Side-chain preferences of a minibinder against Listeria 3-dehydroquinate dehydratase

An aspartate on a loop just beyond the end of a helix marks this site on 3-dehydroquinate dehydratase from Listeria monocytogenes serotype 4b. Around it lie other acidic side chains and exposed backbone groups. Here an 89-residue minibinder is edited in steps, each compared with the template, the best design up to that point. All structures and binding effects described come from prediction, and none has been measured.

Target sequence: MNKVVVKNVTFGEGAPKICVPMVGKTVAALKEEAEMLQTIDLDVVEWRVDFFEDVKDLAKVEAALDEIRTILPETPILFTFRSAKEGGELAVSDEFYFELNETLAGTGKIDLVDVELFNEEADVLRLIETAHKNNVKVVMSNHDFDKTPAKEEIVSRLTRMEALGADLPKIAVMPKSAGDVLTLLDATNTVSEKANQPIITMSMAGTGVISRLAGEVFGSAMTFGAAKKASAPGQIDVNELRHVLDLLHKQF

Starting binder: MTPLEQYQAAFAQWRAKVGEATGKGSLTKEELVAIHKYLKAMARTHRENDDPAIDALDEQFRAETEAYLAEYGGNKALRELFEYILGQM

Here is the predicted structure of the unmutated complex.
Amino acid sequence: MNKVVVKNVTFGEGAPKICVPMVGKTVAALKEEAEMLQTIDLDVVEWRVDFFEDVKDLAKVEAALDEIRTILPETPILFTFRSAKEGGELAVSDEFYFELNETLAGTGKIDLVDVELFNEEADVLRLIETAHKNNVKVVMSNHDFDKTPAKEEIVSRLTRMEALGADLPKIAVMPKSAGDVLTLLDATNTVSEKANQPIITMSMAGTGVISRLAGEVFGSAMTFGAAKKASAPGQIDVNELRHVLDLLHKQF
Amino acid sequence: MTPLEQYQAAFAQWRAKVGEATGKGSLTKEELVAIHKYLKAMARTHRENDDPAIDALDEQFRAETEAYLAEYGGNKALRELFEYILGQM
């Protein structure tokens, strides 16, 4: 299995890496979040830029990124515009979605960029090319907030992402039962035994919480924690998440 | 640097920063950020390397943190830092 290295973080070896999202609507809020994250044992910061009120102004997005990077100079940054169709905060044109991501990947100031699988293939391939030319890794993602697809569909989507050139294929799905969580974990293990790239998977909500903890066993390379008190089912405090991941890691 | 040398270097830097903070009885934000940088480096190195020598240093680090908490636990900021460190171990 290939390992993916971003700064001091290696995906695909050891315990799952901990990602913490920032969702600030303003530069001031983003700076406050980034400053809080300086004292947290995390591996990756995800900037959910779809929450940023000025996201349609690329100069302001780049200026905000400069502020974040000044506060977090050594932390891997995952730049994520989550589209409205996959649960994000703002609807934008496909043209703008790719313009934004290509522009930010082109700065060399982010470490990873999220690209959603369900887009025009030519646009996806162009963004991947831009990212890789600038030493930016690609997290290719898909989200189902309504259900858990069949195992074979989950495996197919993750396999497709790798074939398109993703460094880190990612899927998040909504369980309606413990059986749906088992389906996600089974698909994760199936892909991780065959894939050349580390993958990222999760079963959402409180029902899916075990999928956020057990990634070292089933082959998920990254998981998500909350820096502020968790306000939704399935969100785990980052310090508690680190403790559990370390406890499980020690058993190997 | 080897993983053992990496741990040793981060531990030495942690000792220096904590010694300064305990000596003056306060923590600036810059000092707290620096201390957490060294904590992350030690934790990552220990997590990623199955080495009895690193385990021994980590146990010494725990013991030194406990000693600091016992001596300086009357200071809220220092107590919170040392309790955080021990809670992560």

The starting binder engages mainly through helix 2. Its K29, K37 and R44 form salt bridges with target E35, E74 and D43, respectively, while its L32, V33 and H36 rest against target Q38 or T39. Binder K40 and R47 both meet the loop aspartate, D41, and Q88 in helix 4 lies against target N239.

1. K29Q+K40Q ranks far worse, and the binder cannot be placed reliably. In the template, K29 pairs with target E35, while K40 hydrogen-bonds to the backbone of target Q38 and I40. Glutamine is shorter and uncharged, so either edit could weaken the hold on this acidic surface.

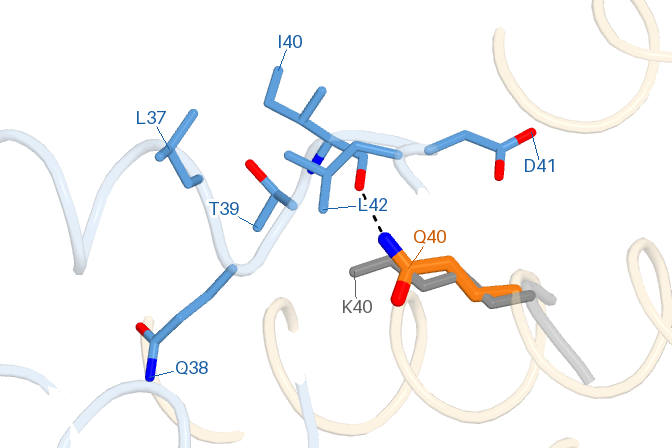
Binder K40Q beside target L37 to L42, with the old side chain gray, the new one orange and target residues blue. In every panel, a dashed line is a polar contact in that particular model; a bond that most other predictions lack is treated as absent in the text.

2. D50K+Y84S has a positive predicted effect and becomes the template. In a binder loop, D50 had no stable partner, whereas K50 hydrogen-bonds to the backbone of F252, the target's last residue. In helix 4, serine gives up the tyrosine's marginal contacts with target T39, D41 and N239. The new bond is a plausible source of the gain, but the edits are not separated.

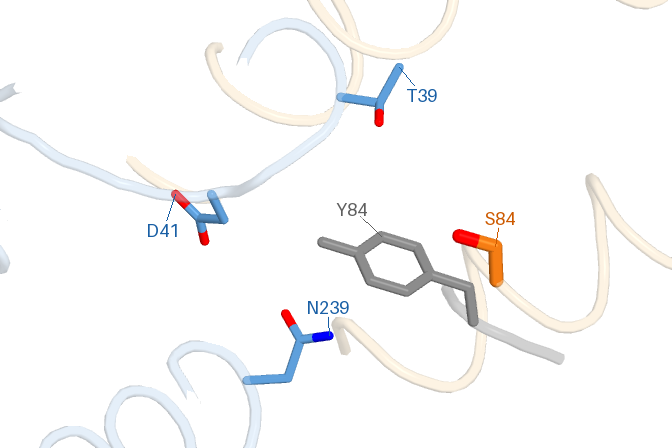
Binder Y84S with target T39, D41 and N239.

3. K37R leaves predicted affinity about the same, and lysine is kept. The arginine in helix 2 preserves the charge but not the salt bridge to target E74, which suggests that this pairing contributes little.

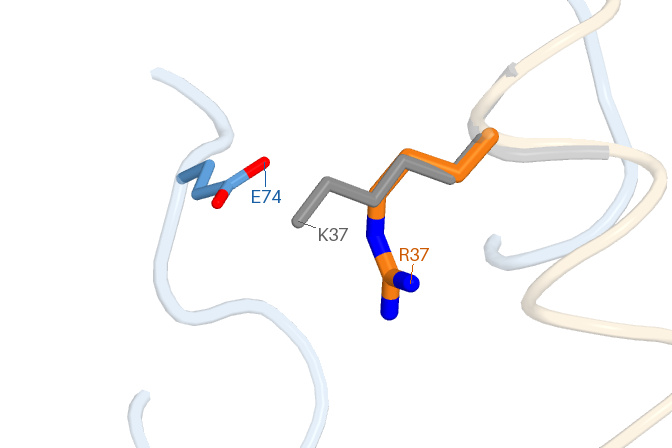
Binder K37R with target E74.

4. With R44N+K50L, predicted affinity is lower. Binder position 44 loses its salt bridge to target D43, and leucine cannot make the lysine's bond to target F252. Binder K40 also shifts, trading its backbone bonds at target Q38 and I40 for one at L42 and salt bridges with D41 and D43. Any of these changes might contribute.

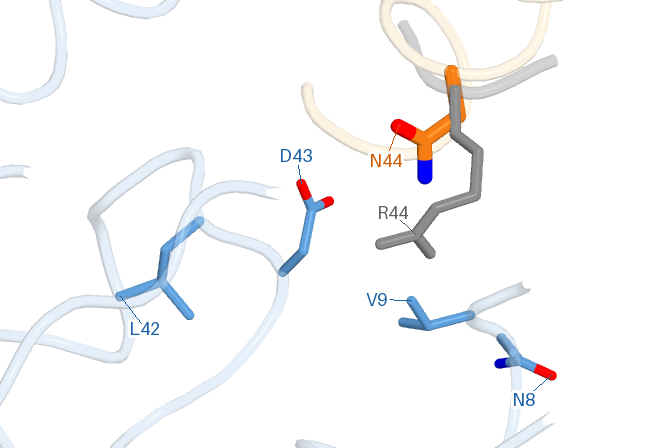
Binder R44N with target N8, V9, L42 and D43.

5. The predicted effect of R47Y is strongly negative, with no dependable binding pose. From helix 2, the arginine bridges target D41 and D246 and lies against R242 despite their like charges. Tyrosine cannot form those salt bridges, which probably anchor the helix.

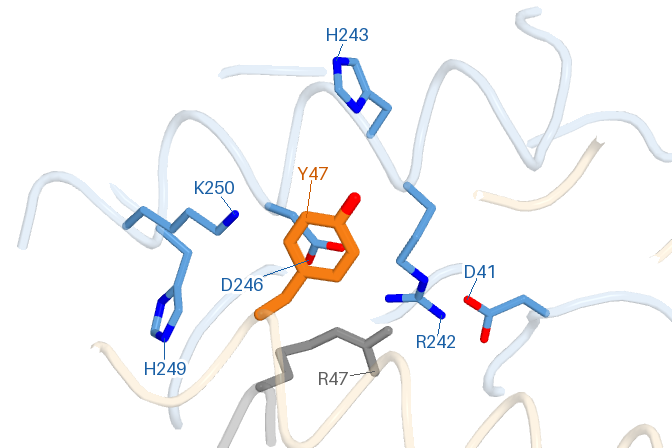
Binder R47Y among target D41, R242, D246 and H249.

6. K40Y+K50E ranks far worse and leaves the complex uncertain. Both binder lysines donated hydrogen bonds to the target backbone. A bulky ring may fit poorly beside target Q38 and I40, and glutamate cannot donate to F252, though the cost of each is unknown.

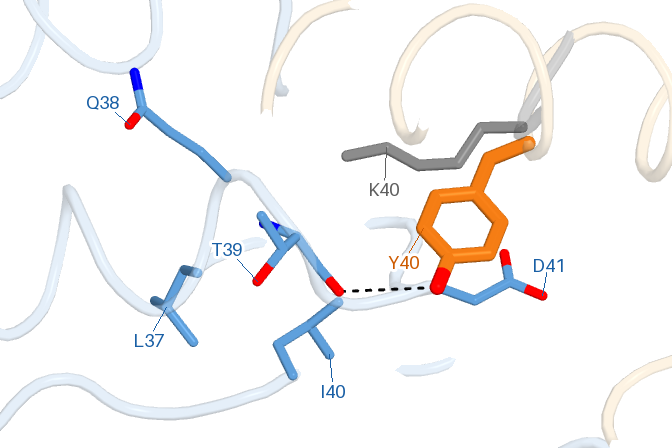
Binder K40Y beside target L37 to D41.

7. R44K gives higher predicted affinity and is carried forward. This helix 2 residue gives up its salt bridge with target D43 and only grazes target N8. The contacts do not explain the gain, but they suggest that the bridge is dispensable.

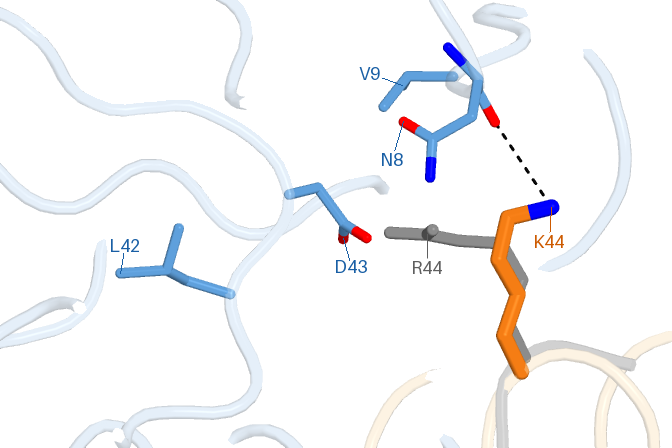
Binder R44K with target N8, V9, L42 and D43.

8. For K50E+Q88E, predicted affinity is much lower. The bond to target F252 disappears, and binder position 88 still brushes target T39 and N239 but no longer D41. Elsewhere, binder L32 leaves target T39, and binder R47 loses its bridge to target D246. Two added carboxylates may be repelled by the acidic site, unsettling the wider interface.

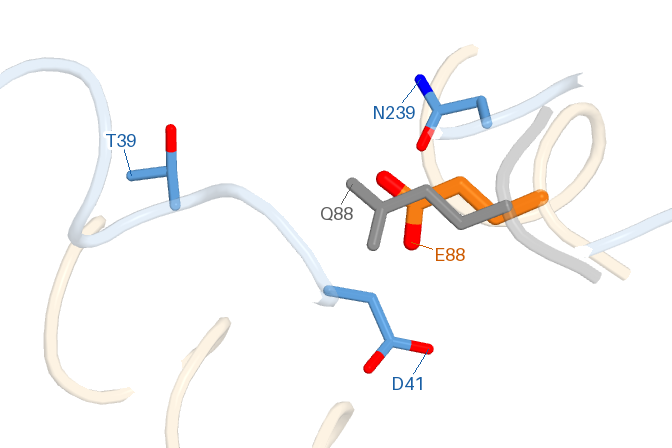
Binder Q88E with target T39, D41 and N239.

9. S26T+E30A is essentially neutral in the ranking and is not retained. Neither binder position, one in a loop and one in helix 2, holds a lasting contact with the target before or after the edits.

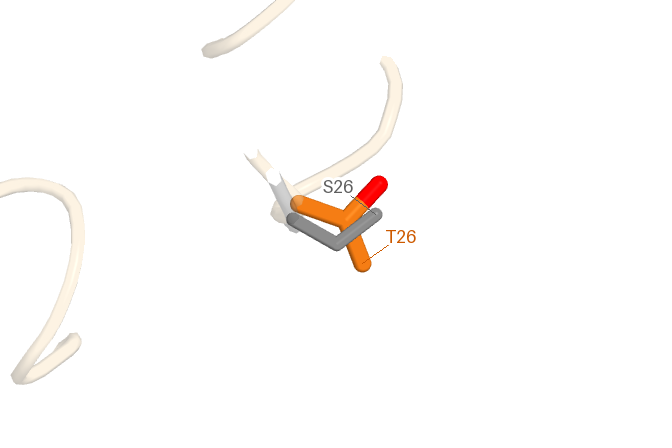
Binder S26T, with no target residue near enough to draw.

10. R47W+K50E has a large negative predicted effect, and no trustworthy pose emerges. The binder gives up the side chains that reached target D41, D246 and F252. Tryptophan offers surface but no charge, and glutamate reverses a charge, so poorer electrostatic matching is a likely cause.

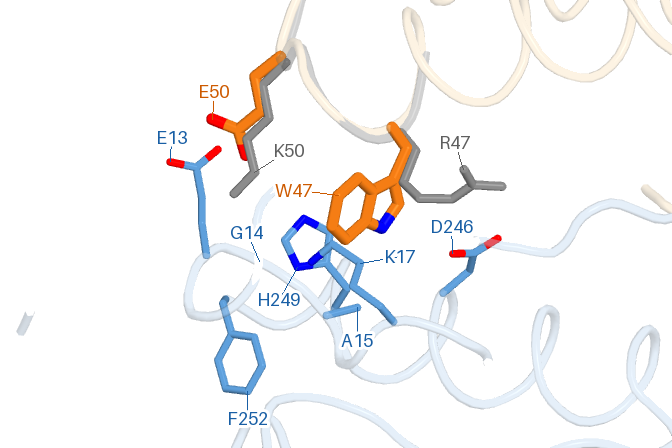
Binder R47W+K50E laid onto the template's pose, near target E13 to A15, K17, D246, H249 and F252.

11. K29E+V33R ranks far worse. In helix 2, K29, which only skims target E35 and Q38 in this template, becomes an acid close to E35. Binder R33 keeps the valine's contact with Q38 and adds a salt bridge to E35, but binder L32 and K40 lose their packing against target T39 and D41, respectively. Repulsion and disturbed packing may together outweigh the new bridge.

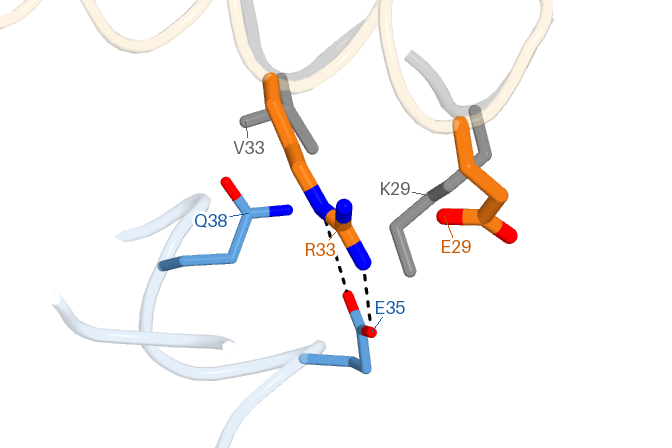
Binder K29E+V33R with target E35 and Q38.

12. Predicted affinity is much higher with L32F+L39W, and both helix 2 edits enter the template. F32 rests on target T39 as the leucine did, while W39 reaches target D41 from a position that had no persistent contact. Binder Q88 also gains a hydrogen bond to the D41 backbone and settles against target N239. The larger aromatic side chains probably fill the interface better, although neither is tested alone.

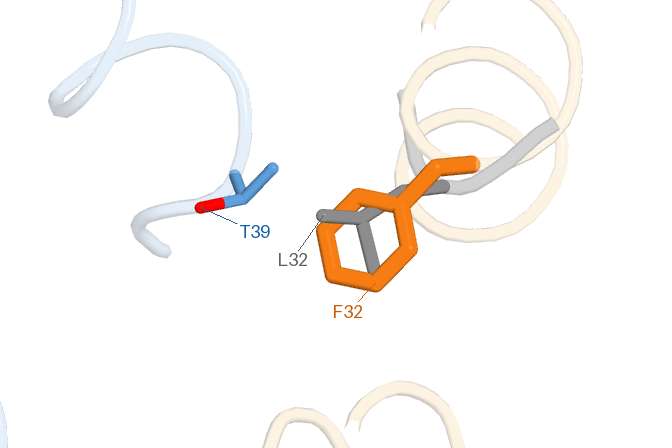
Binder L32F with target T39.

13. A43K+I85L ranks worse. In helix 2, the alanine lightly touched target D41, and the lysine finds no regular partner. Position 85 in helix 4 has no stable target contact with either side chain. These small differences leave the decline unexplained.

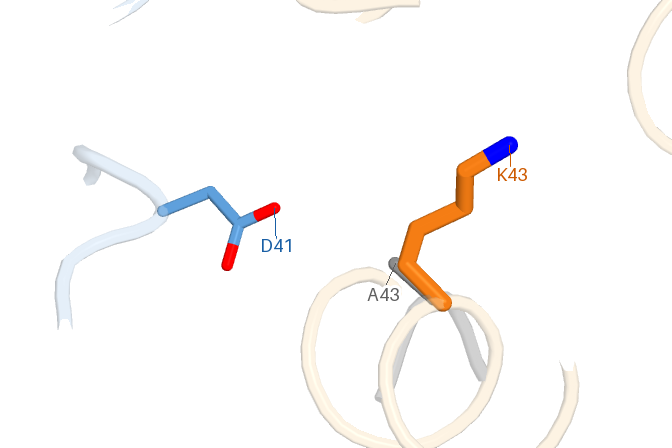
Binder A43K with target D41.

14. W39K+R47Q yields much lower predicted affinity and no well-defined complex. The edits remove both the binder's ring against target D41 and its arginine between D41 and D246. Glutamine can hydrogen-bond but lacks the charge, and the added lysine evidently does not compensate.

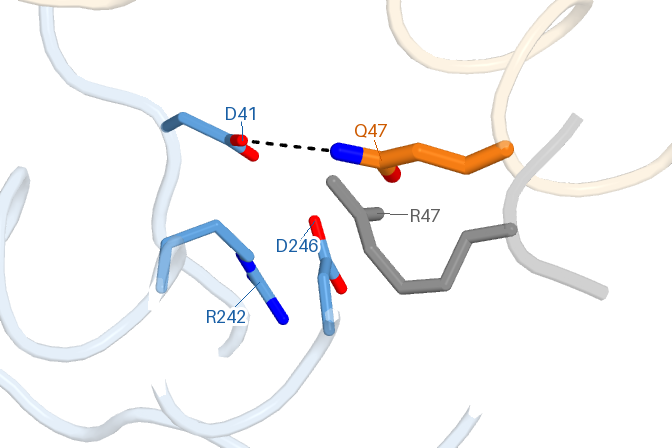
Binder R47Q with target D41, R242 and D246.

15. R47V ranks far worse, leaving the binder's placement unresolved. A short, nonpolar valine cannot span target D41 and D246 as arginine does. Since tyrosine also fares badly alone, the position appears to need reach combined with positive charge.

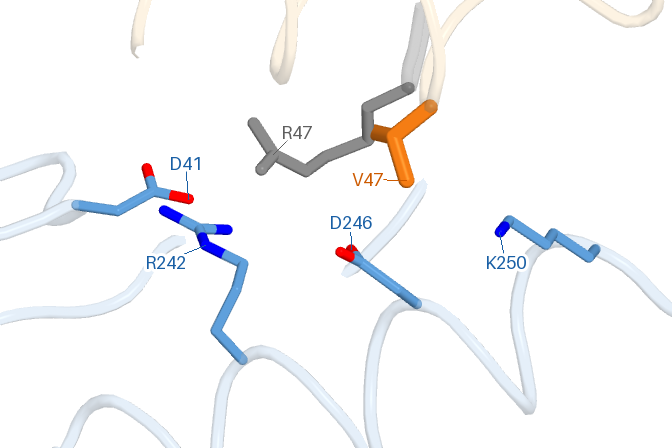
Binder R47V with target D41, R242, D246 and K250.

16. For K40Y+Q88Y, the predicted effect is strongly negative and the pose is unreliable. In the template, K40 bonds to the backbone of target Q38 and I40, and Q88 to that of target T39 and D41. Rigid tyrosines probably cannot reproduce this interleaved arrangement, though the loss cannot be assigned to either one.

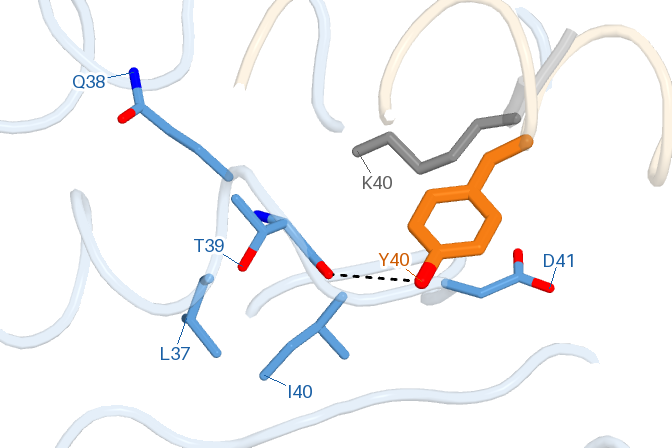
Binder K40Y alongside target L37 to D41.

17. R47Y+Q88Y has much lower predicted affinity, with no credible docked arrangement. It replaces the binder's partner for target D41 and D246 along with its helix 4 link to the target backbone. R47Y was enough for a large loss in step 5, so this result says little about Q88Y itself.

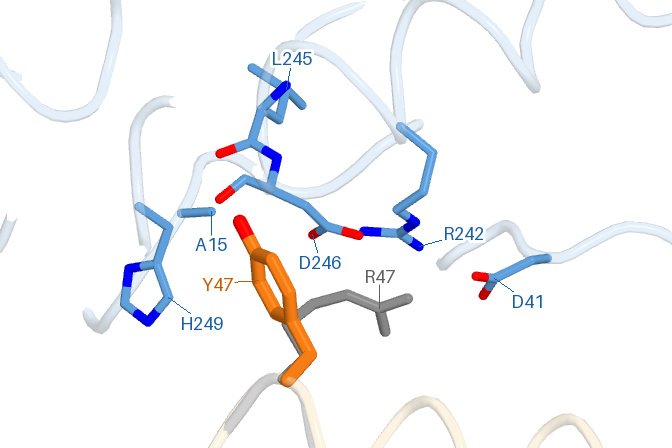
Binder R47Y laid onto the template's pose, near target A15, D41, R242, L245, D246 and H249.

The best design overall is the template from step 12. It carries L32F+L39W+R44K+D50K+Y84S, ranks far better than the start and has a confidently predicted interface.

Final binder: MTPLEQYQAAFAQWRAKVGEATGKGSLTKEEFVAIHKYWKAMAKTHRENKDPAIDALDEQFRAETEAYLAEYGGNKALRELFESILGQM

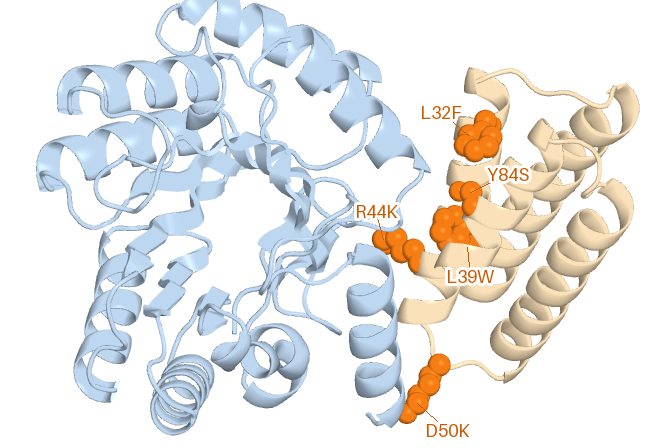
The whole final complex, with the target pale blue, the binder pale orange and side chains that differ from the start as orange spheres.

The predictions favor a binder that surrounds target D41 and hydrogen-bonds to the neighboring backbone. The clearest preference is for arginine at binder position 47, bridging target D41 and D246. Paired edits also support lysine at 40 and glutamine at 88 for the backbone from target Q38 to D41, lysine at 50 for target F252, and aromatic residues at 32 and 39 against target T39 and D41. At binder position 44, lysine is preferred to arginine, and in the final model it bonds to the backbone of target N8.

The predictions disfavor uncharged replacements for binder R47, combinations that remove K40, and combinations that put acids at binder positions 29, 50 or 88. Salt bridges alone are a poor guide: those to target E74 and D43 can be lost without a predicted penalty, while a new one to E35 does not rescue a variant that also brings repulsion and loses packing.